# Designing a minibinder against a DNA-packaging protein

The starting design was an 85-residue minibinder that laid its single strand alongside a strand of its target, a DNA-packaging protein from *Butyribacter intestini*.

Target sequence (possibly one domain of the protein): MAEITSKHRILCGLDSNDTSEDDVLSVYLKKAQNKVVKARYPFGCTDIQREETLDSYSENVDGLLVHYYNKIGADNETAHSDSGTSRTYMKDSDFLDDIVPVADVVL

Starting binder: SYEDFANELIKIIEEEGGRLRITSKDFYKLLRKYLGDVIKTEKEGKEFFLELAEYILKIKDLPDKERKKEKLRKYIAELVEKFKQ

This is the structural model for those sequences.
Amino acid sequence: MAEITSKHRILCGLDSNDTSEDDVLSVYLKKAQNKVVKARYPFGCTDIQREETLDSYSENVDGLLVHYYNKIGADNETAHSDSGTSRTYMKDSDFLDDIVPVADVVL
Amino acid sequence: SYEDFANELIKIIEEEGGRLRITSKDFYKLLRKYLGDVIKTEKEGKEFFLELAEYILKIKDLPDKERKKEKLRKYIAELVEKFKQ
């Protein structure tokens, strides 16, 4: 289970001691972390490389967490055929594009 | 040609003891050198790199090193044909 801190709550617009959303935040934090690690190491990585990646790309993880949490409130709005759908819906790739993928794999 | 690209990639892996260790940016330079008529942009190069990653994850645990090289060569040929379309 990913640990939710007061920083995560504040980033998502919650009071720092409001733990009512921690279970939801934990699911999205884990998803964000896995996405960032996969973007950096699409060929797989070690646990040490995973930890290094999460530390080095913590802003990407935080951005994805906020993105996923905010998406709950705006979910499926792009399905309403609004002519400005790009303005109301961001993609995971918008938070991952600055990550240069690396291969480090034994065949 | 794809053959020249595959040969160079396999040579790099063999020289590193069976390890492929490369960034997508350096990989793109290799693609441009041997496949520049097919892979023209960094976006295409990144796409190629990510497709290759999915395949390598499928085969990396197979026990036969020579079989893995053969599979890699065949997949590179297929992947190059995909990008020509």

The binder's Gly18, Leu20, Ile22 and Ser24 formed backbone hydrogen bonds with the target's Leu107, Val105, Ala103 and Pro101, respectively. Its third helix covered neighboring nonpolar residues, including the target's Pro42 and Phe43. Every structure and binding outcome here was computed, not measured. All mutations were made in the binder.

## Step 1: Ser24Trp and Ile56Leu

Ser24, in the second helix, lay against the target's Pro101, while Ile56, in the third, touched Val105. The variant was predicted to bind far more weakly than the starting design and had no reliable placement. Tryptophan may have been too bulky beside the paired backbones, although Leu56 could also have contributed.

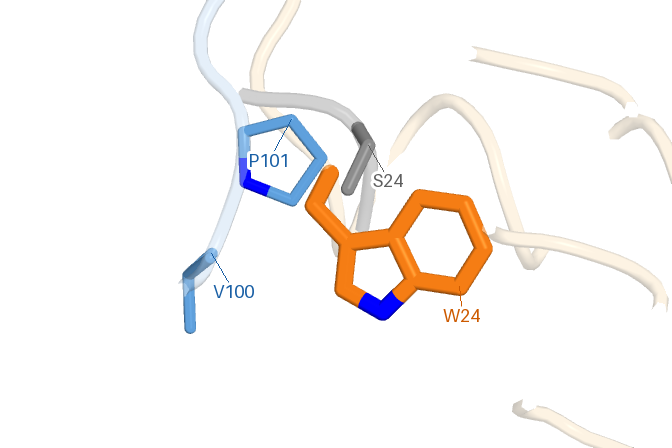
Ser24Trp near the target's Val100 and Pro101, with the old side chain gray, the new one orange and target residues blue. Throughout, dashed lines are the polar contacts of just the one model drawn; some don't hold up in repeat predictions, and the text doesn't count them.

## Step 2: Lys46Val and Ala53Leu

In the third helix, Lys46 rested on the target's Pro101 and Ala53 on Phe43. Predicted binding became much weaker. Leu53 reached the target's Phe43, Ala103 and Val105, but Val46 made no consistent contact, and the binder's Leu50 lost Pro101. The larger residue at 53 may have displaced its neighbors.

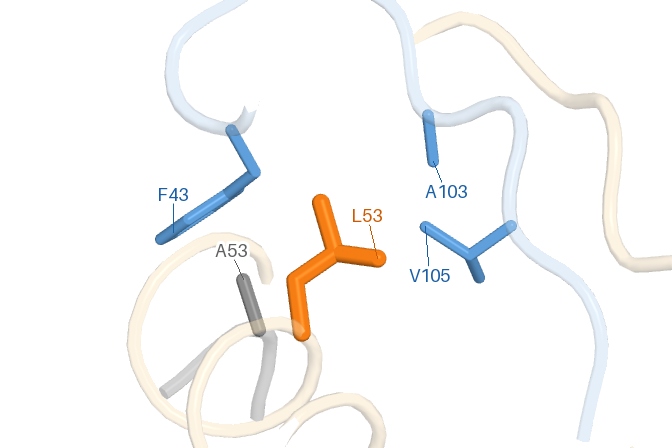
Ala53Leu with the target's Phe43, Ala103 and Val105, the old binder overlaid on the new pose.

## Step 3: Thr23Asp and Leu50Tyr

Thr23, in the strand, only grazed the target's Val100, Pro101 and Val102. Leu50, in the third helix, touched Pro42 and Pro101. This pair was predicted to bind more tightly and became the best design so far. Asp23 settled against the target's Val100 and Val102, and Tyr50 added Phe43 to the two prolines. Aromatic rings pack well against proline, though either mutation could have supplied the gain.

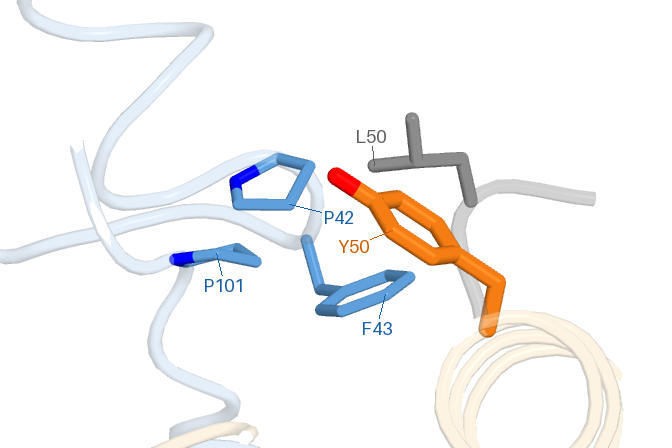
Leu50Tyr with the target's Pro42, Phe43 and Pro101.

## Step 4: Gly18Arg and Ile22Gly

Gly18, in a loop, and Ile22, in the strand, made backbone hydrogen bonds to the target's Leu107 and Ala103. The variant was predicted to bind far more weakly than the best design so far, and its position was uncertain. Glycine suits tight turns and isoleucine favors strands, so either replacement could have disturbed the pairing.

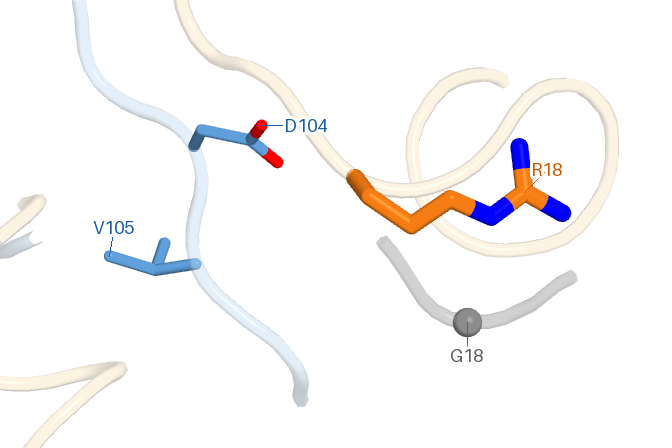
Gly18Arg near the target's Asp104 and Val105, overlaid on the earlier design's pose.

## Step 5: Ile22Met and Lys25Leu

Ile22 paired with the target's Ala103, and Lys25, in the second helix, leaned on Val100. Much weaker binding was predicted. Both contacts survived, although the binder's Arg21 stopped packing against the target's Asp104. The contacts did little to explain so large a drop.

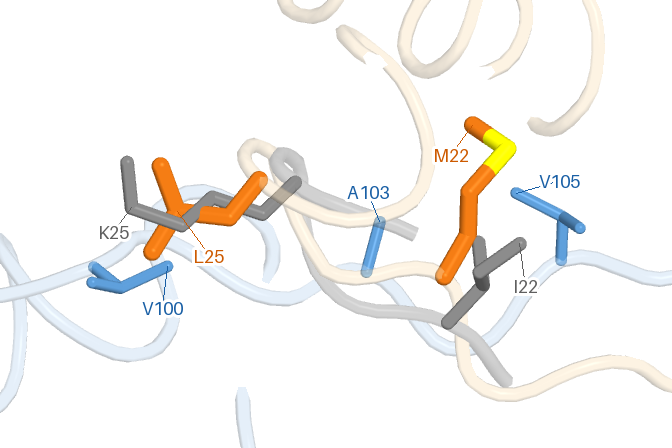
Ile22Met and Lys25Leu with the target's Val100, Ala103 and Val105.

## Step 6: Ile22Glu and Tyr50Trp

Ile22 bonded to the target's Ala103, while Tyr50 covered Pro42, Phe43 and Pro101. With both replaced, the binder was expected to bind far more weakly, and no dependable complex emerged. Glutamate may have supported the strand poorly, or tryptophan may have outgrown the space between the prolines.

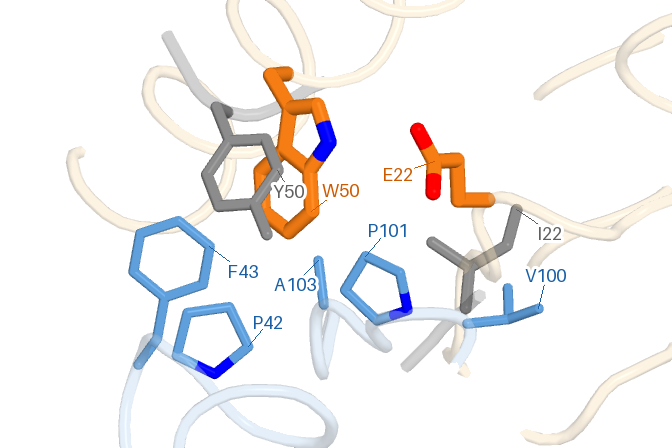
Tyr50Trp and Ile22Glu with the target's Pro42, Phe43, Val100, Pro101 and Ala103.

## Step 7: Ile22Trp and Lys25Ile

These mutations changed the residue paired with the target's Ala103 and the one touching Val100. The prediction was for much weaker binding, with no clear docking position. Ile22's shape may have mattered beyond its nonpolar character, but it had never been changed alone.

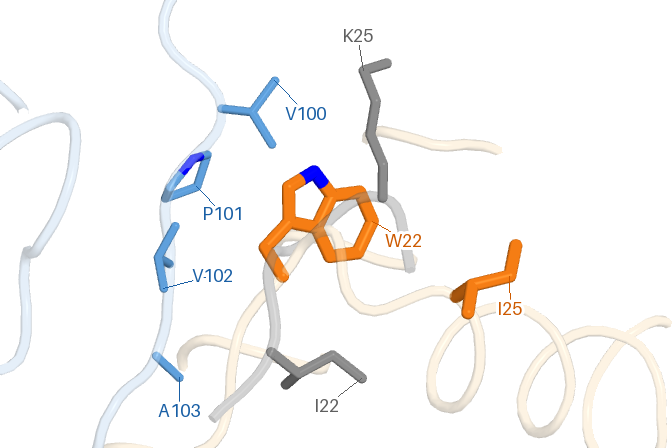
Ile22Trp and Lys25Ile near the target's Val100, Pro101, Val102 and Ala103, overlaid on the earlier design's pose.

## Step 8: Gly18Ser, Ile22Leu and Tyr50Asp

Gly18 and Ile22 held the target's backbone at Leu107 and Ala103, and Tyr50 covered its Pro42, Phe43 and Pro101. This variant was predicted to bind far more weakly and could not be placed reliably. Aspartate put a charge where a ring had met nonpolar surface, and leucine lacks isoleucine's strand-favoring branch near the backbone. Either was a plausible cause.

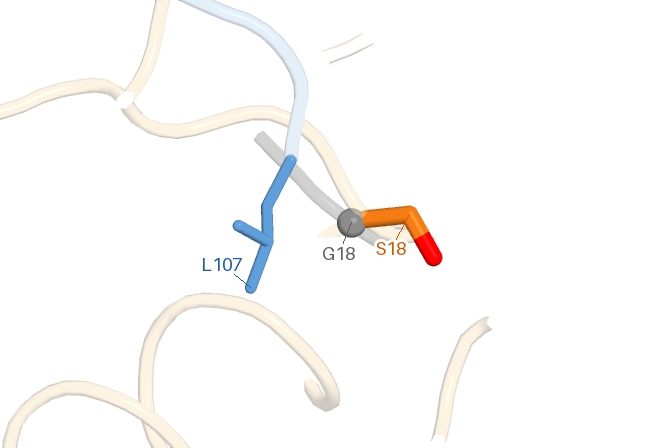
Gly18Ser near the target's Leu107, overlaid on the earlier design's pose.

## Step 9: Arg21Asp, Glu54Pro and Leu72Phe

Arg21, in the strand, formed a salt bridge with the target's Asp104. Glu54, in the third helix, touched Phe43, and Leu72, in the fourth, touched Leu107. Tighter binding was predicted, making this the best design so far.

The mutated residues offered no obvious explanation: Asp21 sat near the like charge of the target's Asp104, and neither Pro54 nor Phe72 kept a steady contact. Elsewhere, the binder's Lys46 gained hydrogen bonds to the target backbone at Asp97 and Ile99, and its Leu20 packed against Ala103, although Tyr50 lost Phe43. A shift in seating may have outweighed the lost contacts.

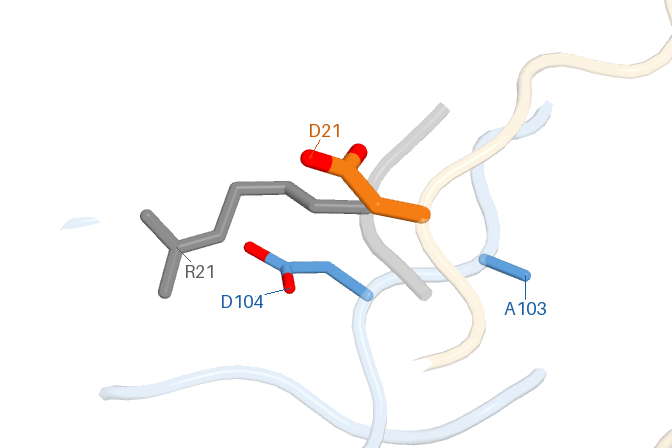
Arg21Asp with the target's Ala103 and Asp104.

## Step 10: Asp23Ser, Tyr50Phe and Leu57Phe

Asp23 touched the target's Val100, and Leu57, in the third helix, touched Phe43. Tyr50 now packed against Ala39, Pro42 and Pro101 and hydrogen-bonded to the Ala39 backbone. The variant was predicted to bind more weakly than the best design so far. Both phenylalanines preserved the packing, but Phe50 lacked the hydroxyl for that bond. Ser23 only brushed the target, and Lys46 lost its bond to the target's Asp97. These small losses may have added up.

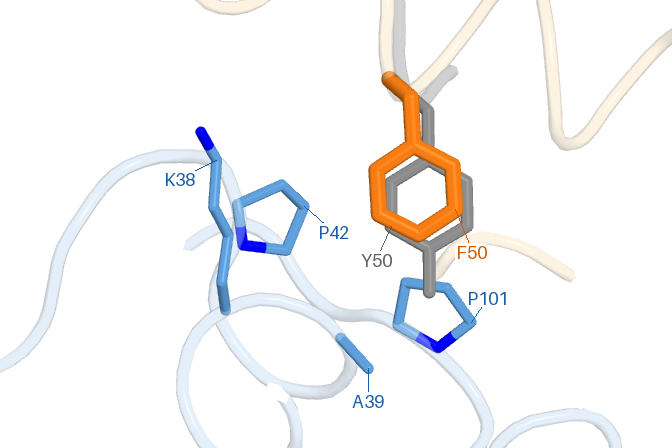
Tyr50Phe with the target's Lys38, Ala39, Pro42 and Pro101.

## Step 11: Lys25Ile and Phe49Ala

Lys25 met the target's Val100, while Phe49, in the third helix, spanned Phe43, Pro101, Val102 and Ala103. Computed binding was far weaker, and the pose was unresolved. Removing the central ring probably left a cavity, though Ile25 may have shared responsibility.

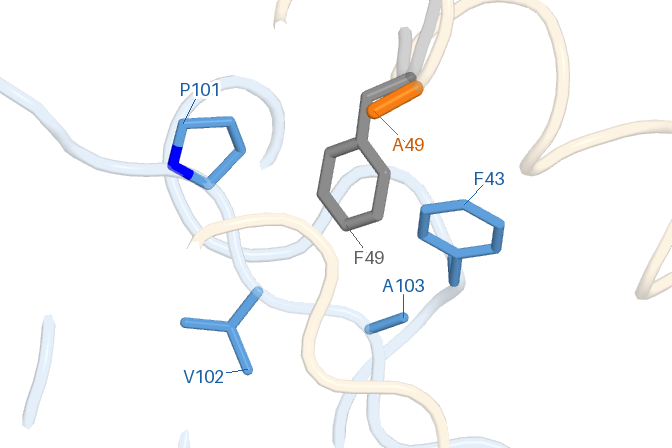
Phe49Ala near the target's Phe43, Pro101, Val102 and Ala103, overlaid on the earlier design's pose.

## Step 12: Leu20Asn and Ala53Val

Leu20, in the strand, packed against the target's Ala103 and Val105 and bonded to the latter's backbone. Ala53 sat against Pro42 and Phe43. The pair was predicted to bind much more weakly, without a trustworthy placement. Asparagine brought a polar group to a nonpolar patch, and valine may have crowded the helix against the target.

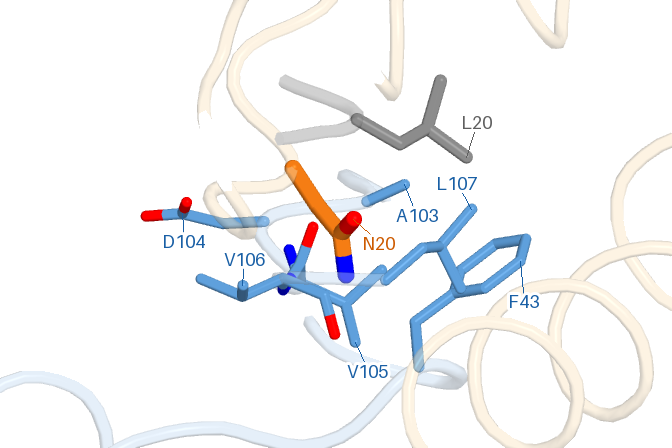
Leu20Asn near the target's Phe43 and Ala103 through Leu107, overlaid on the earlier design's pose.

## Step 13: Lys25Arg, Phe49His and Leu57Asp

Lys25 touched the target's Val100, Phe49 covered the patch around Pro101, and Leu57 touched Phe43. Far weaker binding was expected, and no convincing arrangement appeared. Histidine and aspartate both made the third helix's contact face more polar, probably a poor match for this surface.

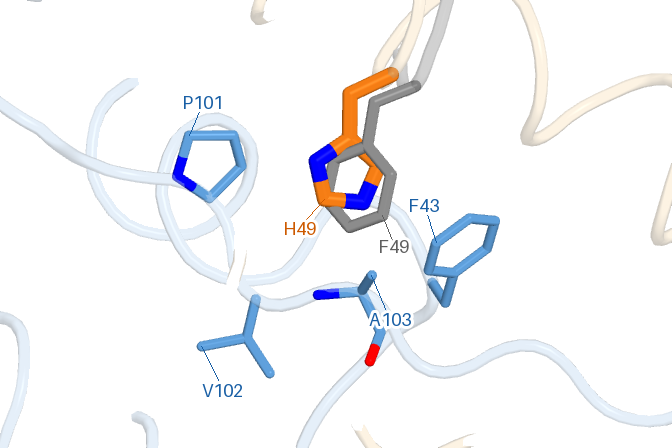
Phe49His with the target's Phe43, Pro101, Val102 and Ala103.

## Step 14: Asp23Glu, Tyr50Leu and Ala53Glu

Asp23 lay against the target's Val100, Tyr50 bonded to Ala39, and Ala53 faced Pro42 and Phe43. The modelled variant bound far more weakly and had no well-defined position. Leucine gave up tyrosine's ring and hydroxyl, but the starting design had docked with Leu50, which made the large, charged Glu53 a stronger suspect.

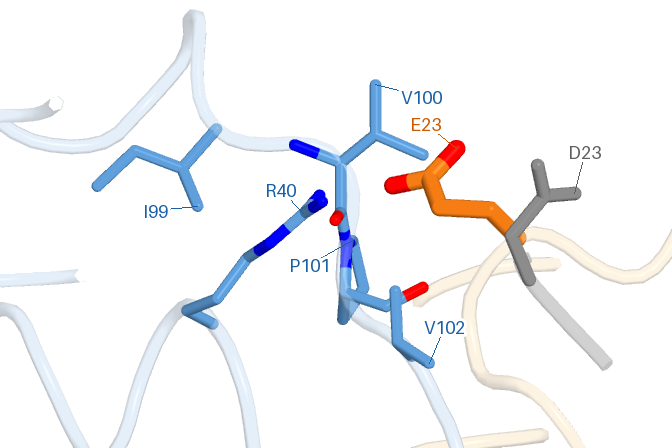
Asp23Glu near the target's Arg40 and Ile99 through Val102, overlaid on the earlier design's pose.

## Step 15: Lys46Arg and Ala53Glu

Lys46 bonded to the target backbone at Asp97 and Ile99 and touched Pro101, while Ala53 met Pro42 and Phe43. Predicted binding weakened sharply, and the placement was doubtful. Arginine kept the positive charge, though with a different shape. Glu53, shared with the previous step, again seemed the likelier cause.

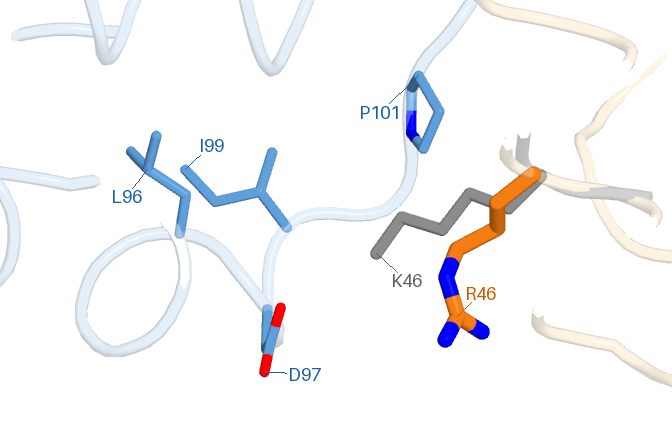
Lys46Arg near the target's Leu96, Asp97, Ile99 and Pro101, overlaid on the earlier design's pose.

## Step 16: Leu20Trp, Ala53Met and Ile56Phe

Leu20 touched the target's Ala103 and Val105, Ala53 its Pro42 and Phe43, and Ile56 its Phe43 and Leu107. The enlarged variant was predicted to bind much more weakly. Trp20 kept its backbone bond but lost its packing. Met53 touched the target's Phe43 and Ala103, and Phe56 its Val105 and Leu107. The binder's Lys46 and Tyr50 lost their hydrogen bonds to the target, suggesting that the added bulk had shifted the helix.

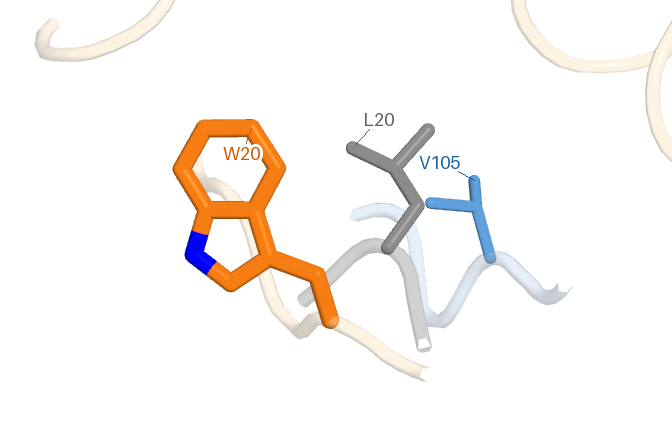
Leu20Trp with the target's Val105, the old binder overlaid on the new pose.

## The final design

The best design overall came from step 9 and carried Arg21Asp, Thr23Asp, Leu50Tyr, Glu54Pro and Leu72Phe. It had a confidently modelled interface and was predicted to bind far more tightly than the starting design.

Final binder: SYEDFANELIKIIEEEGGRLDIDSKDFYKLLRKYLGDVIKTEKEGKEFFYELAPYILKIKDLPDKERKKEKFRKYIAELVEKFKQ

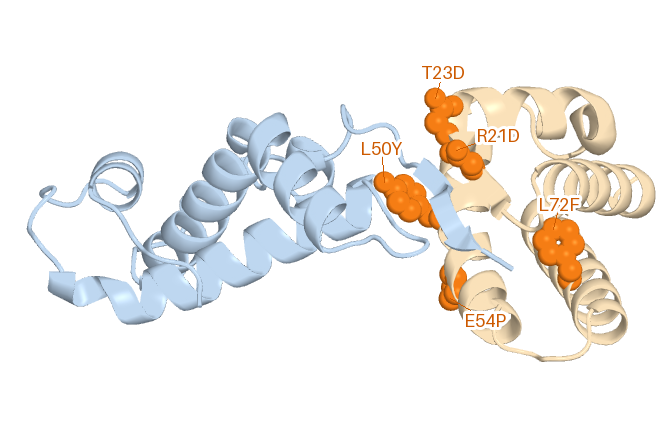
The final complex, with the target pale blue, the binder pale orange and side chains that differ from the start as orange spheres.

## What this target wants from a binder

The predictions favored a strand paired with the target's backbone from Pro101 to Leu107, with binder residues Gly18, Leu20, Ile22 and Ser24 retained. On the binder's third helix they favored Phe49 over the nonpolar center, a small Ala53 against the target's Pro42 and Phe43, and aliphatic Ile56 and Leu57 nearby. The binder's Tyr50 and Lys46 combined packing with hydrogen bonds to the target's backbone, while Lys25 and Asp23 rested on its Val100. A salt bridge from binder position 21 was dispensable.

The predictions argued against enlarging binder position 53, replacing Ile22 or Lys25, and putting polar or charged groups at 20, 49 or 57. Because the mutations always came in groups, these preferences remained inferences about individual positions.